# Shaping a minibinder against a YybH family protein

A methionine sits at the end of a helix in this YybH family protein from Cytophagales, in the middle of a binding site that combines nonpolar side chains, exposed backbone and a rim of charged residues. The starting design was a 74-residue helical minibinder modelled against that site.

Target sequence: MKKNQLLFLLSLLAGACSSNNTTPVNNQLATPVGVEEAIATSNRMYWQAFTTGDSTLFTERYAADACIMPADASALCGPDAAPAFFRVAYRQMGIRGGHFTTQGVWGSGDYATEQGLFELRNAHQTILGRGKYLVLWKKTAAGWKMFRDSFSPDHPAPPATEPAR

Starting binder sequence: DDDDDESEEAIDNLYSAIDDGSDKEEVKDAIKKWKKIINKEAPSPFWGEMKRTYKRLLKEFGYEELAPVLDEDN

In silico complex, binder last:
Amino acid sequence: MKKNQLLFLLSLLAGACSSNNTTPVNNQLATPVGVEEAIATSNRMYWQAFTTGDSTLFTERYAADACIMPADASALCGPDAAPAFFRVAYRQMGIRGGHFTTQGVWGSGDYATEQGLFELRNAHQTILGRGKYLVLWKKTAAGWKMFRDSFSPDHPAPPATEPAR
Amino acid sequence: DDDDDESEEAIDNLYSAIDDGSDKEEVKDAIKKWKKIINKEAPSPFWGEMKRTYKRLLKEFGYEELAPVLDEDN
């Protein structure tokens, strides 16, 4: 196994309280109960929605008063936001798959913030985009739901020779 | 809705033409068909992001001379 995962496993195995462990970051509050499981479930539902075209699986992940905040567009808020976003993403952009990587989760009480990376693909496995996200999660009576979903693609800066021709 | 099915088909056909290395006239026609279908709908709030993605893909697959078609008024 020649992946970065092996290096992480060795760090965990050697991580019996050494100073090169992530212990100082862990002085902060623990993540709220259940939010990491909710994130994992939400990610599975996301890709199932895009595999099948089922907007209900996408929409159920959001709070009724959520906002979806894409780059280069106004925020979409309220109960119609998720269905409207999914329609564009699935039907017009042709998103059919991809991958999320959760980089960290922080928070307490009824709120948590998730930072992560996304990769989106079409039906031909062509990468449509990569980027990063910051999601505010809210604990509701129906469980943990996305409340503010902000994301942007990793676009290269325009070259100096192409400044809006 | 029939417009929704046309939208799905048009974007999938455009991606297939690009991925298959179709000649430039064929890819240009696929771009124009897709734009015509999208323009029947209310303007998408995501049009800027979609244009950026498609211009990048056109450049990567050797169709960069077609990128201005995405900016045309149709």

All structures and effects described here were predicted by computer and judged at the interface, not measured.

The binder's helix 1 ran past that methionine, target M93, reaching from R87 to H124. Helix 2 met target Q92, the following loop placed binder F46 among nonpolar target residues, and helix 3 stretched from target D72 to T126. Each mutant was made from the running best and compared with it, and a mutation was carried forward only if it improved the prediction.

## The loop and the start of helix 3

The first mutant, P45D, replaced a binder loop proline that only grazed target D72 and A73. It was predicted to bind far more weakly, and no reliable bound arrangement emerged. The loop may have needed proline's rigidity, and a negative charge near target D72 could have added to the cost.

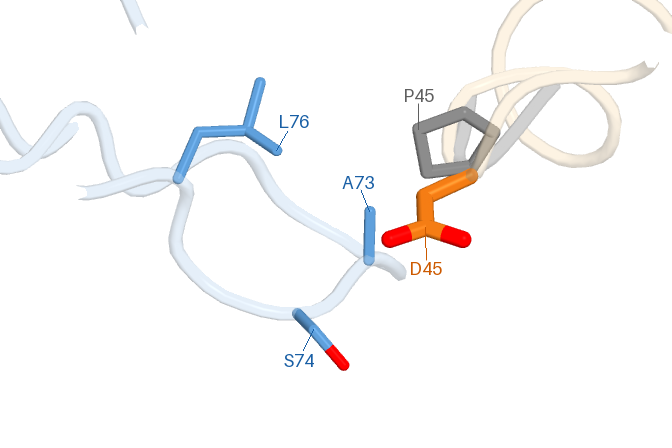
P45D beside target A73, S74 and L76, with the old side chain in gray, the new one in orange and target residues in blue. In every panel, a dashed line is a polar contact in that particular model; only those that persist from model to model count as bonds in the text.

P45N exchanged the same lightly touching proline for a neutral amide. This mutant was predicted to bind worse, although the asparagine rested against target A73. Charge alone therefore seemed unlikely to explain the preference for proline, which may have held the loop in shape.

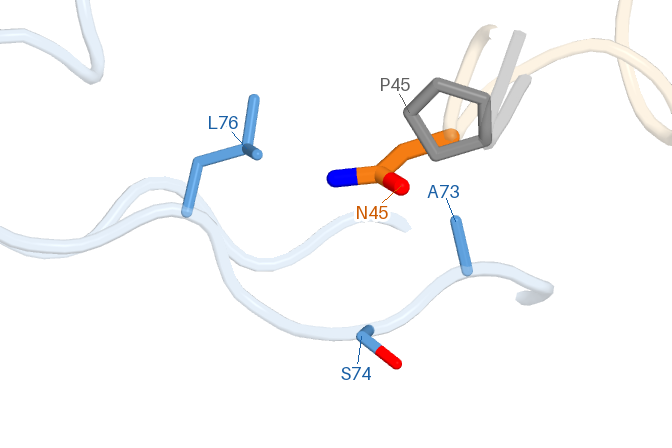
P45N with target A73, S74 and L76.

In helix 3, E49M replaced a glutamate that made only glancing contact with target D72 and P153. The mutant was predicted to bind far more tightly and became the running best. The methionine nestled against target P70, F85 and F151, and its backbone hydrogen-bonded to that of D72. The binder also shifted, bringing its F46 against target I68 and A84 while its D12 lost a salt bridge to target R96. A flexible, nonpolar side chain probably filled a hydrophobic pocket that suited a carboxylate poorly.

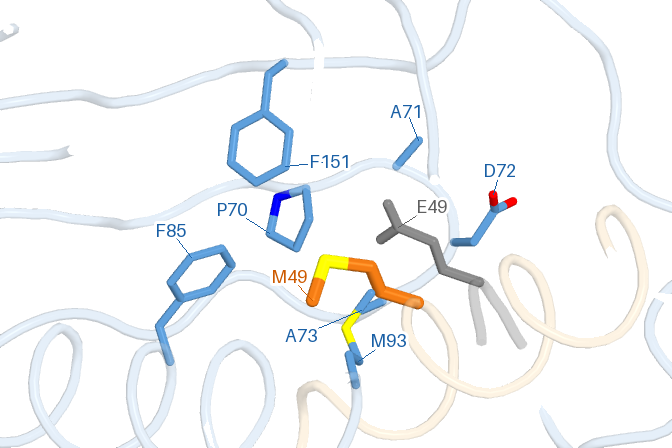
E49M among target P70, D72, F85, M93 and F151.

P45N was then tried alongside M49, with the proline now skimming target A73, S74 and L76. The mutation was computed to be strongly unfavorable. Asparagine made little contact itself, while binder I11 lost its packing with target Q92 and binder E41 its salt bridge with R91. Such distant changes fitted the idea that the proline helped set the binder's position.

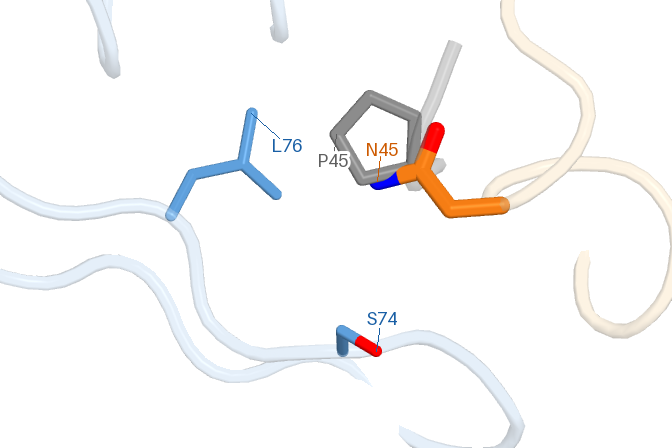
P45N in the M49 design, near target S74 and L76.

A42V enlarged a loop alanine that had been just within reach of target R87. The result was expected to be a much weaker binder. Valine met target Q92, but binder I11 lost its contact with that residue and the E41 salt bridge to target R91 disappeared. The branched side chain may have crowded this part of the interface.

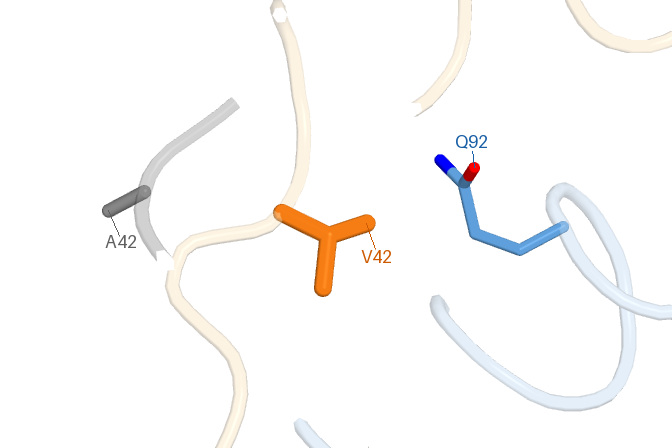
A42V near target Q92, with the old binder superimposed on the new pose.

## Helix 3 and the edges of the site

R56Y changed a helix 3 arginine that hydrogen-bonded to the backbone of target L128. Predicted to bind better, this mutant became the running best, carrying both E49M and R56Y. The tyrosine lay against target H155, and salt bridges to target R87 and R91 passed from binder E41 to D4 and E8. Packing an aromatic ring against histidine plausibly helped, though the rearranged charge pairs may also have contributed.

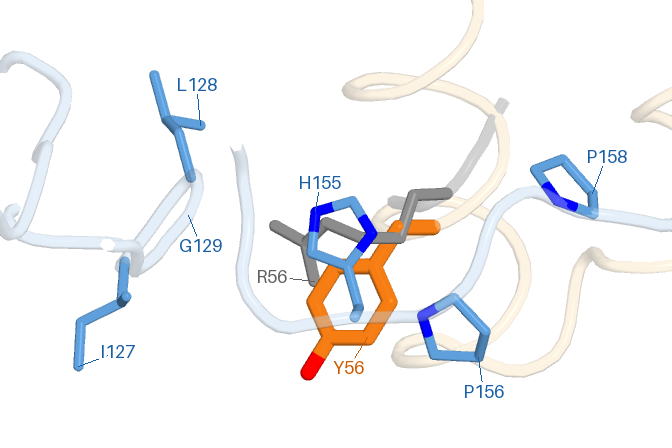
R56Y with target I127, L128, H155, P156 and P158.

Near the end of helix 1, D19A removed a carboxylate that hydrogen-bonded to target H124. The mutant was predicted to bind far worse. Alanine found no lasting partner, and at the other end of the helix, binder D4 and E8 lost salt bridges to target R87 and R91. The aspartate may have acted as a tether that kept the whole helix aligned.

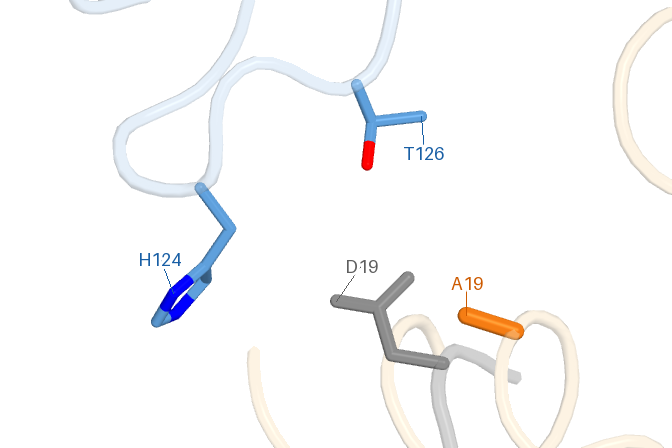
D19A beside target H124 and T126.

Y54I replaced a helix 3 tyrosine that both leaned on target M93 and hydrogen-bonded to its backbone. Predicted binding was essentially unchanged, so Y54 stayed. Isoleucine kept the M93 packing without the hydrogen bond, while binder W34 gained contact with M93, and binder T53 and Y56 with target L128. The added packing may have offset the lost bond.

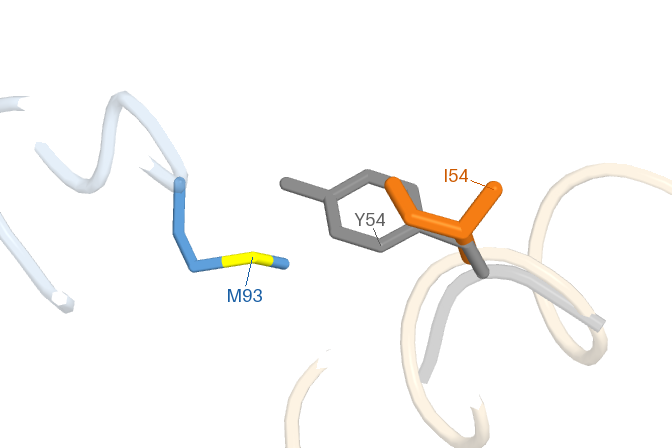
Y54I next to target M93.

E72Y altered the binder's tail, where the glutamate had no persistent contact with the target. This mutation was computed to be highly unfavorable. The tyrosine had no persistent partner either, and the only change elsewhere was new packing between binder I11 and target G94. The contacts did not explain the result.

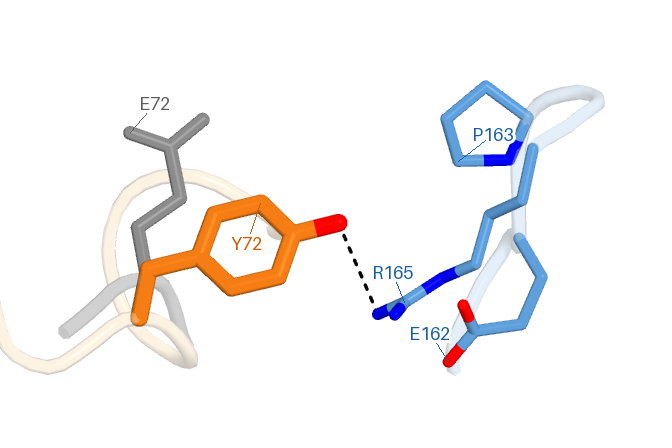
E72Y with target E162, P163 and R165.

## Where helices 1 and 2 meet the target helix

I38H put a polar ring in place of a helix 2 isoleucine that rested on target Q92. The mutant was predicted to bind much more weakly. Histidine hydrogen-bonded to Q92, but binder W34 lost its bond to the Q92 backbone and binder I11 slipped off target M93. The new hydrogen bond apparently could not repay the disturbance around it.

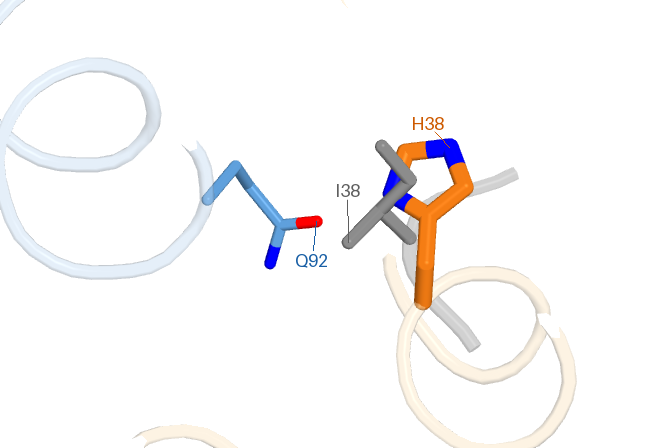
I38H beside target Q92.

On helix 1, I11A shortened a side chain that lay across target Q92 and M93. This design was expected to be a far weaker binder. Alanine still reached Q92 but not M93, and binder Y54 lost its hydrogen bond to the M93 backbone. Isoleucine's bulk probably helped enclose the target methionine.

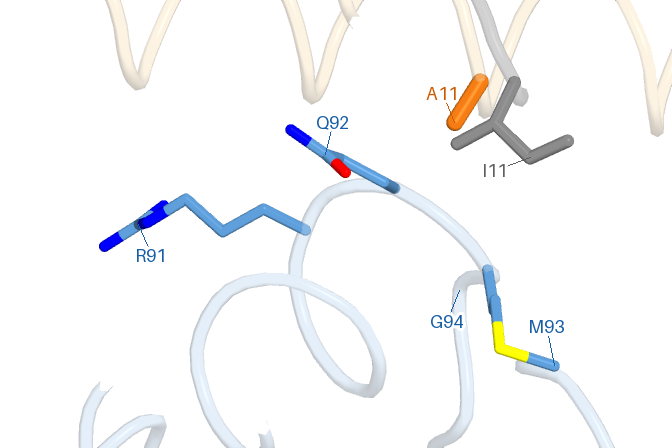
I11A with target R91, Q92, M93 and G94.

E8F swapped out a glutamate that ran alongside target R91 and formed salt bridges with R91 and R96. The mutant was predicted to bind worse. Phenylalanine found packing against target G94 and R96, but a neutral ring was probably a poorer match for these arginines than a negative charge.

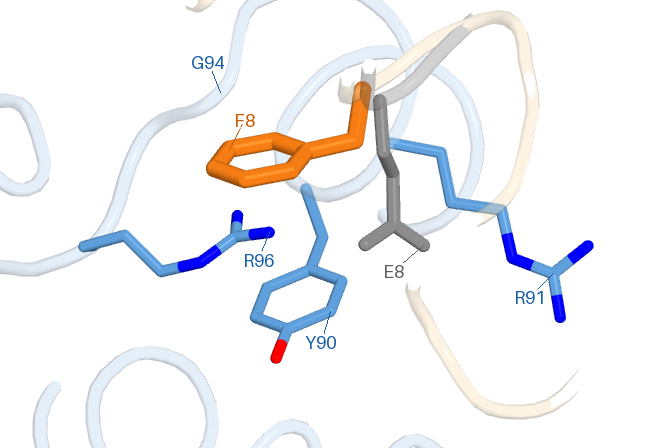
E8F among target Y90, R91, G94 and R96.

## The nonpolar patch around target F85

M49G removed the side chain that sat against target P70, F85 and F151, at a position whose backbone bonded to D72. The mutation was computed to be very unfavorable. Glycine only brushed target A71 and D72, and farther along helix 3, binder R52 and K55 lost contacts with target H155 and P158. With both glycine and glutamate well behind methionine, the likely benefit lay in filling the pocket, beyond simply removing a charge. Glycine may also have loosened the helix.

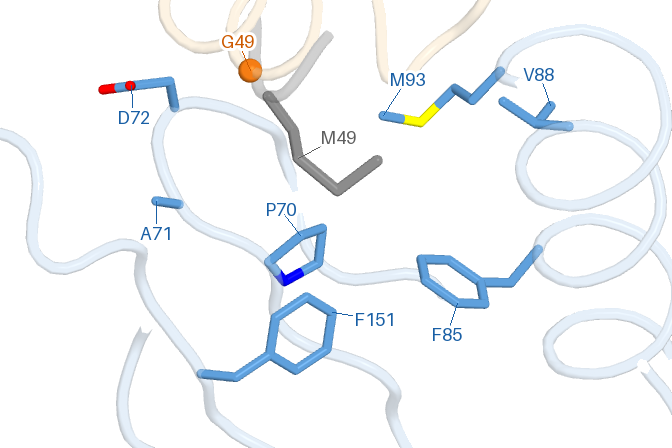
M49G with target P70, A71, D72, F85 and F151.

F46W enlarged the loop phenylalanine surrounded by target P70, L76, A84, F85 and V88. The mutant was predicted to bind more weakly. Tryptophan touched the same residues, so the contacts offered no clear cause, although the larger ring may have fitted less comfortably.

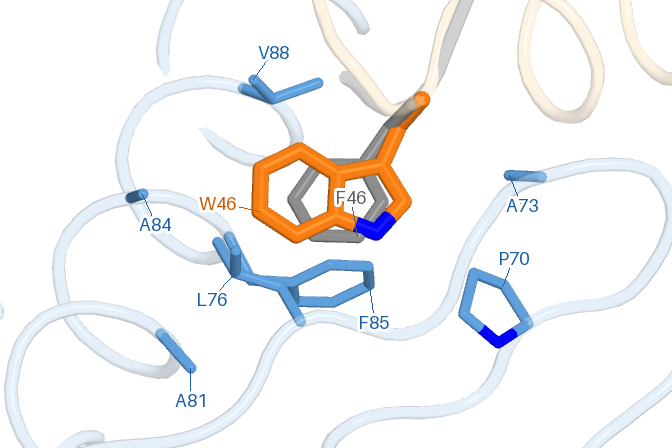
F46W among target P70, L76, A84, F85 and V88.

M50H changed a helix 3 methionine that pressed against target V88 and M93. The resulting design was expected to be a much weaker binder. Histidine kept contact with M93 and both packed against and hydrogen-bonded to Q92, but it left V88. Binder M49 also lost its backbone bond to target D72, and binder I11 its contact with M93. As at position 38, a polar ring seemed a poor substitute for nonpolar packing.

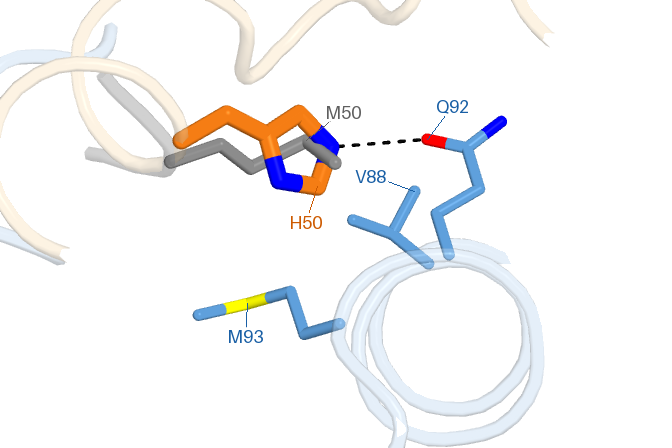
M50H beside target V88, Q92 and M93.

## The middle of helix 1

Y15I replaced a tyrosine that hydrogen-bonded to the backbone of target M93 and lay against M93, N122 and L128. This mutant was predicted to bind far worse. Isoleucine gave up those contacts and touched target H124 instead. It probably lacked the reach to span this surface, and it had no hydroxyl to offer the backbone. The same substitution had been tolerated at position 54, where isoleucine could still reach M93.

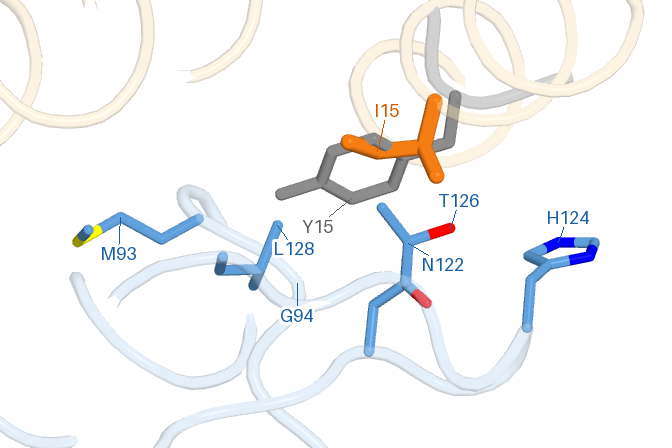
Y15I with target M93, N122, H124 and L128.

D12L put a nonpolar side chain in place of an aspartate that scarcely reached target H124. The change was computed to be strongly unfavorable. Leucine made no stable target contact, while binder D4 lost its salt bridge to target R87 and binder D19 gained a hydrogen bond to T126. These changes did not readily account for so large a loss, though an exposed leucine or less negative charge near the target's arginines may have played a part.

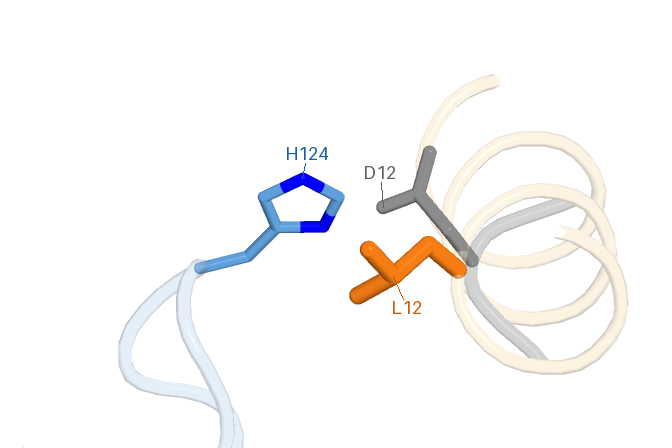
D12L near target H124.

## What this target wants from a binder

The best design overall carried E49M and R56Y. It was predicted to bind far more tightly than the starting design, and its interface was modelled with confidence.

Final binder sequence: DDDDDESEEAIDNLYSAIDDGSDKEEVKDAIKKWKKIINKEAPSPFWGMMKRTYKYLLKEFGYEELAPVLDEDN

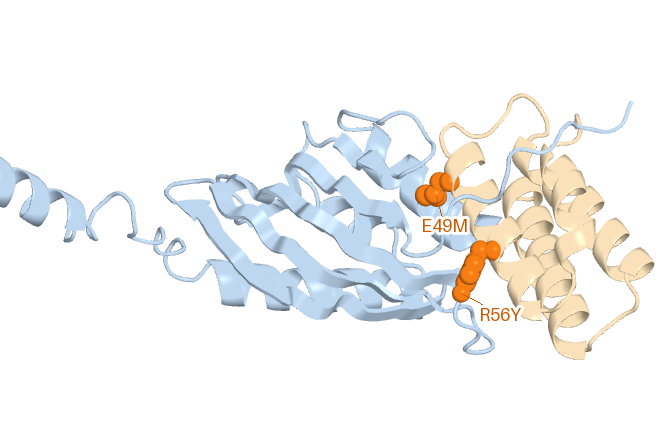
The final complex, with the target in pale blue, the binder in pale orange and the side chains that differ from the start as orange spheres.

The predictions favored a well-fitted nonpolar center. Binder position 49 did best with methionine reaching target P70, F85 and F151, and position 46 with phenylalanine rather than the larger tryptophan. Around target Q92 and M93, they favored substantial nonpolar side chains at binder I11, I38 and M50, together with the long ring and hydroxyl of Y15. Position 54 accepted either tyrosine or isoleucine.

At the rim, the predictions favored tyrosine at binder position 56 against target H155, an acidic residue at position 8 facing R91 and R96, and a hydrogen-bonding aspartate at position 19 beside H124. They also favored keeping binder P45, A42, D12 and E72, even though these made little or no direct contact.

The changes to avoid, by these predictions, were shrinking the central side chains, adding bulk to the loop, replacing peripheral acids with hydrophobic residues, and trading nonpolar packing for a histidine hydrogen bond to target Q92.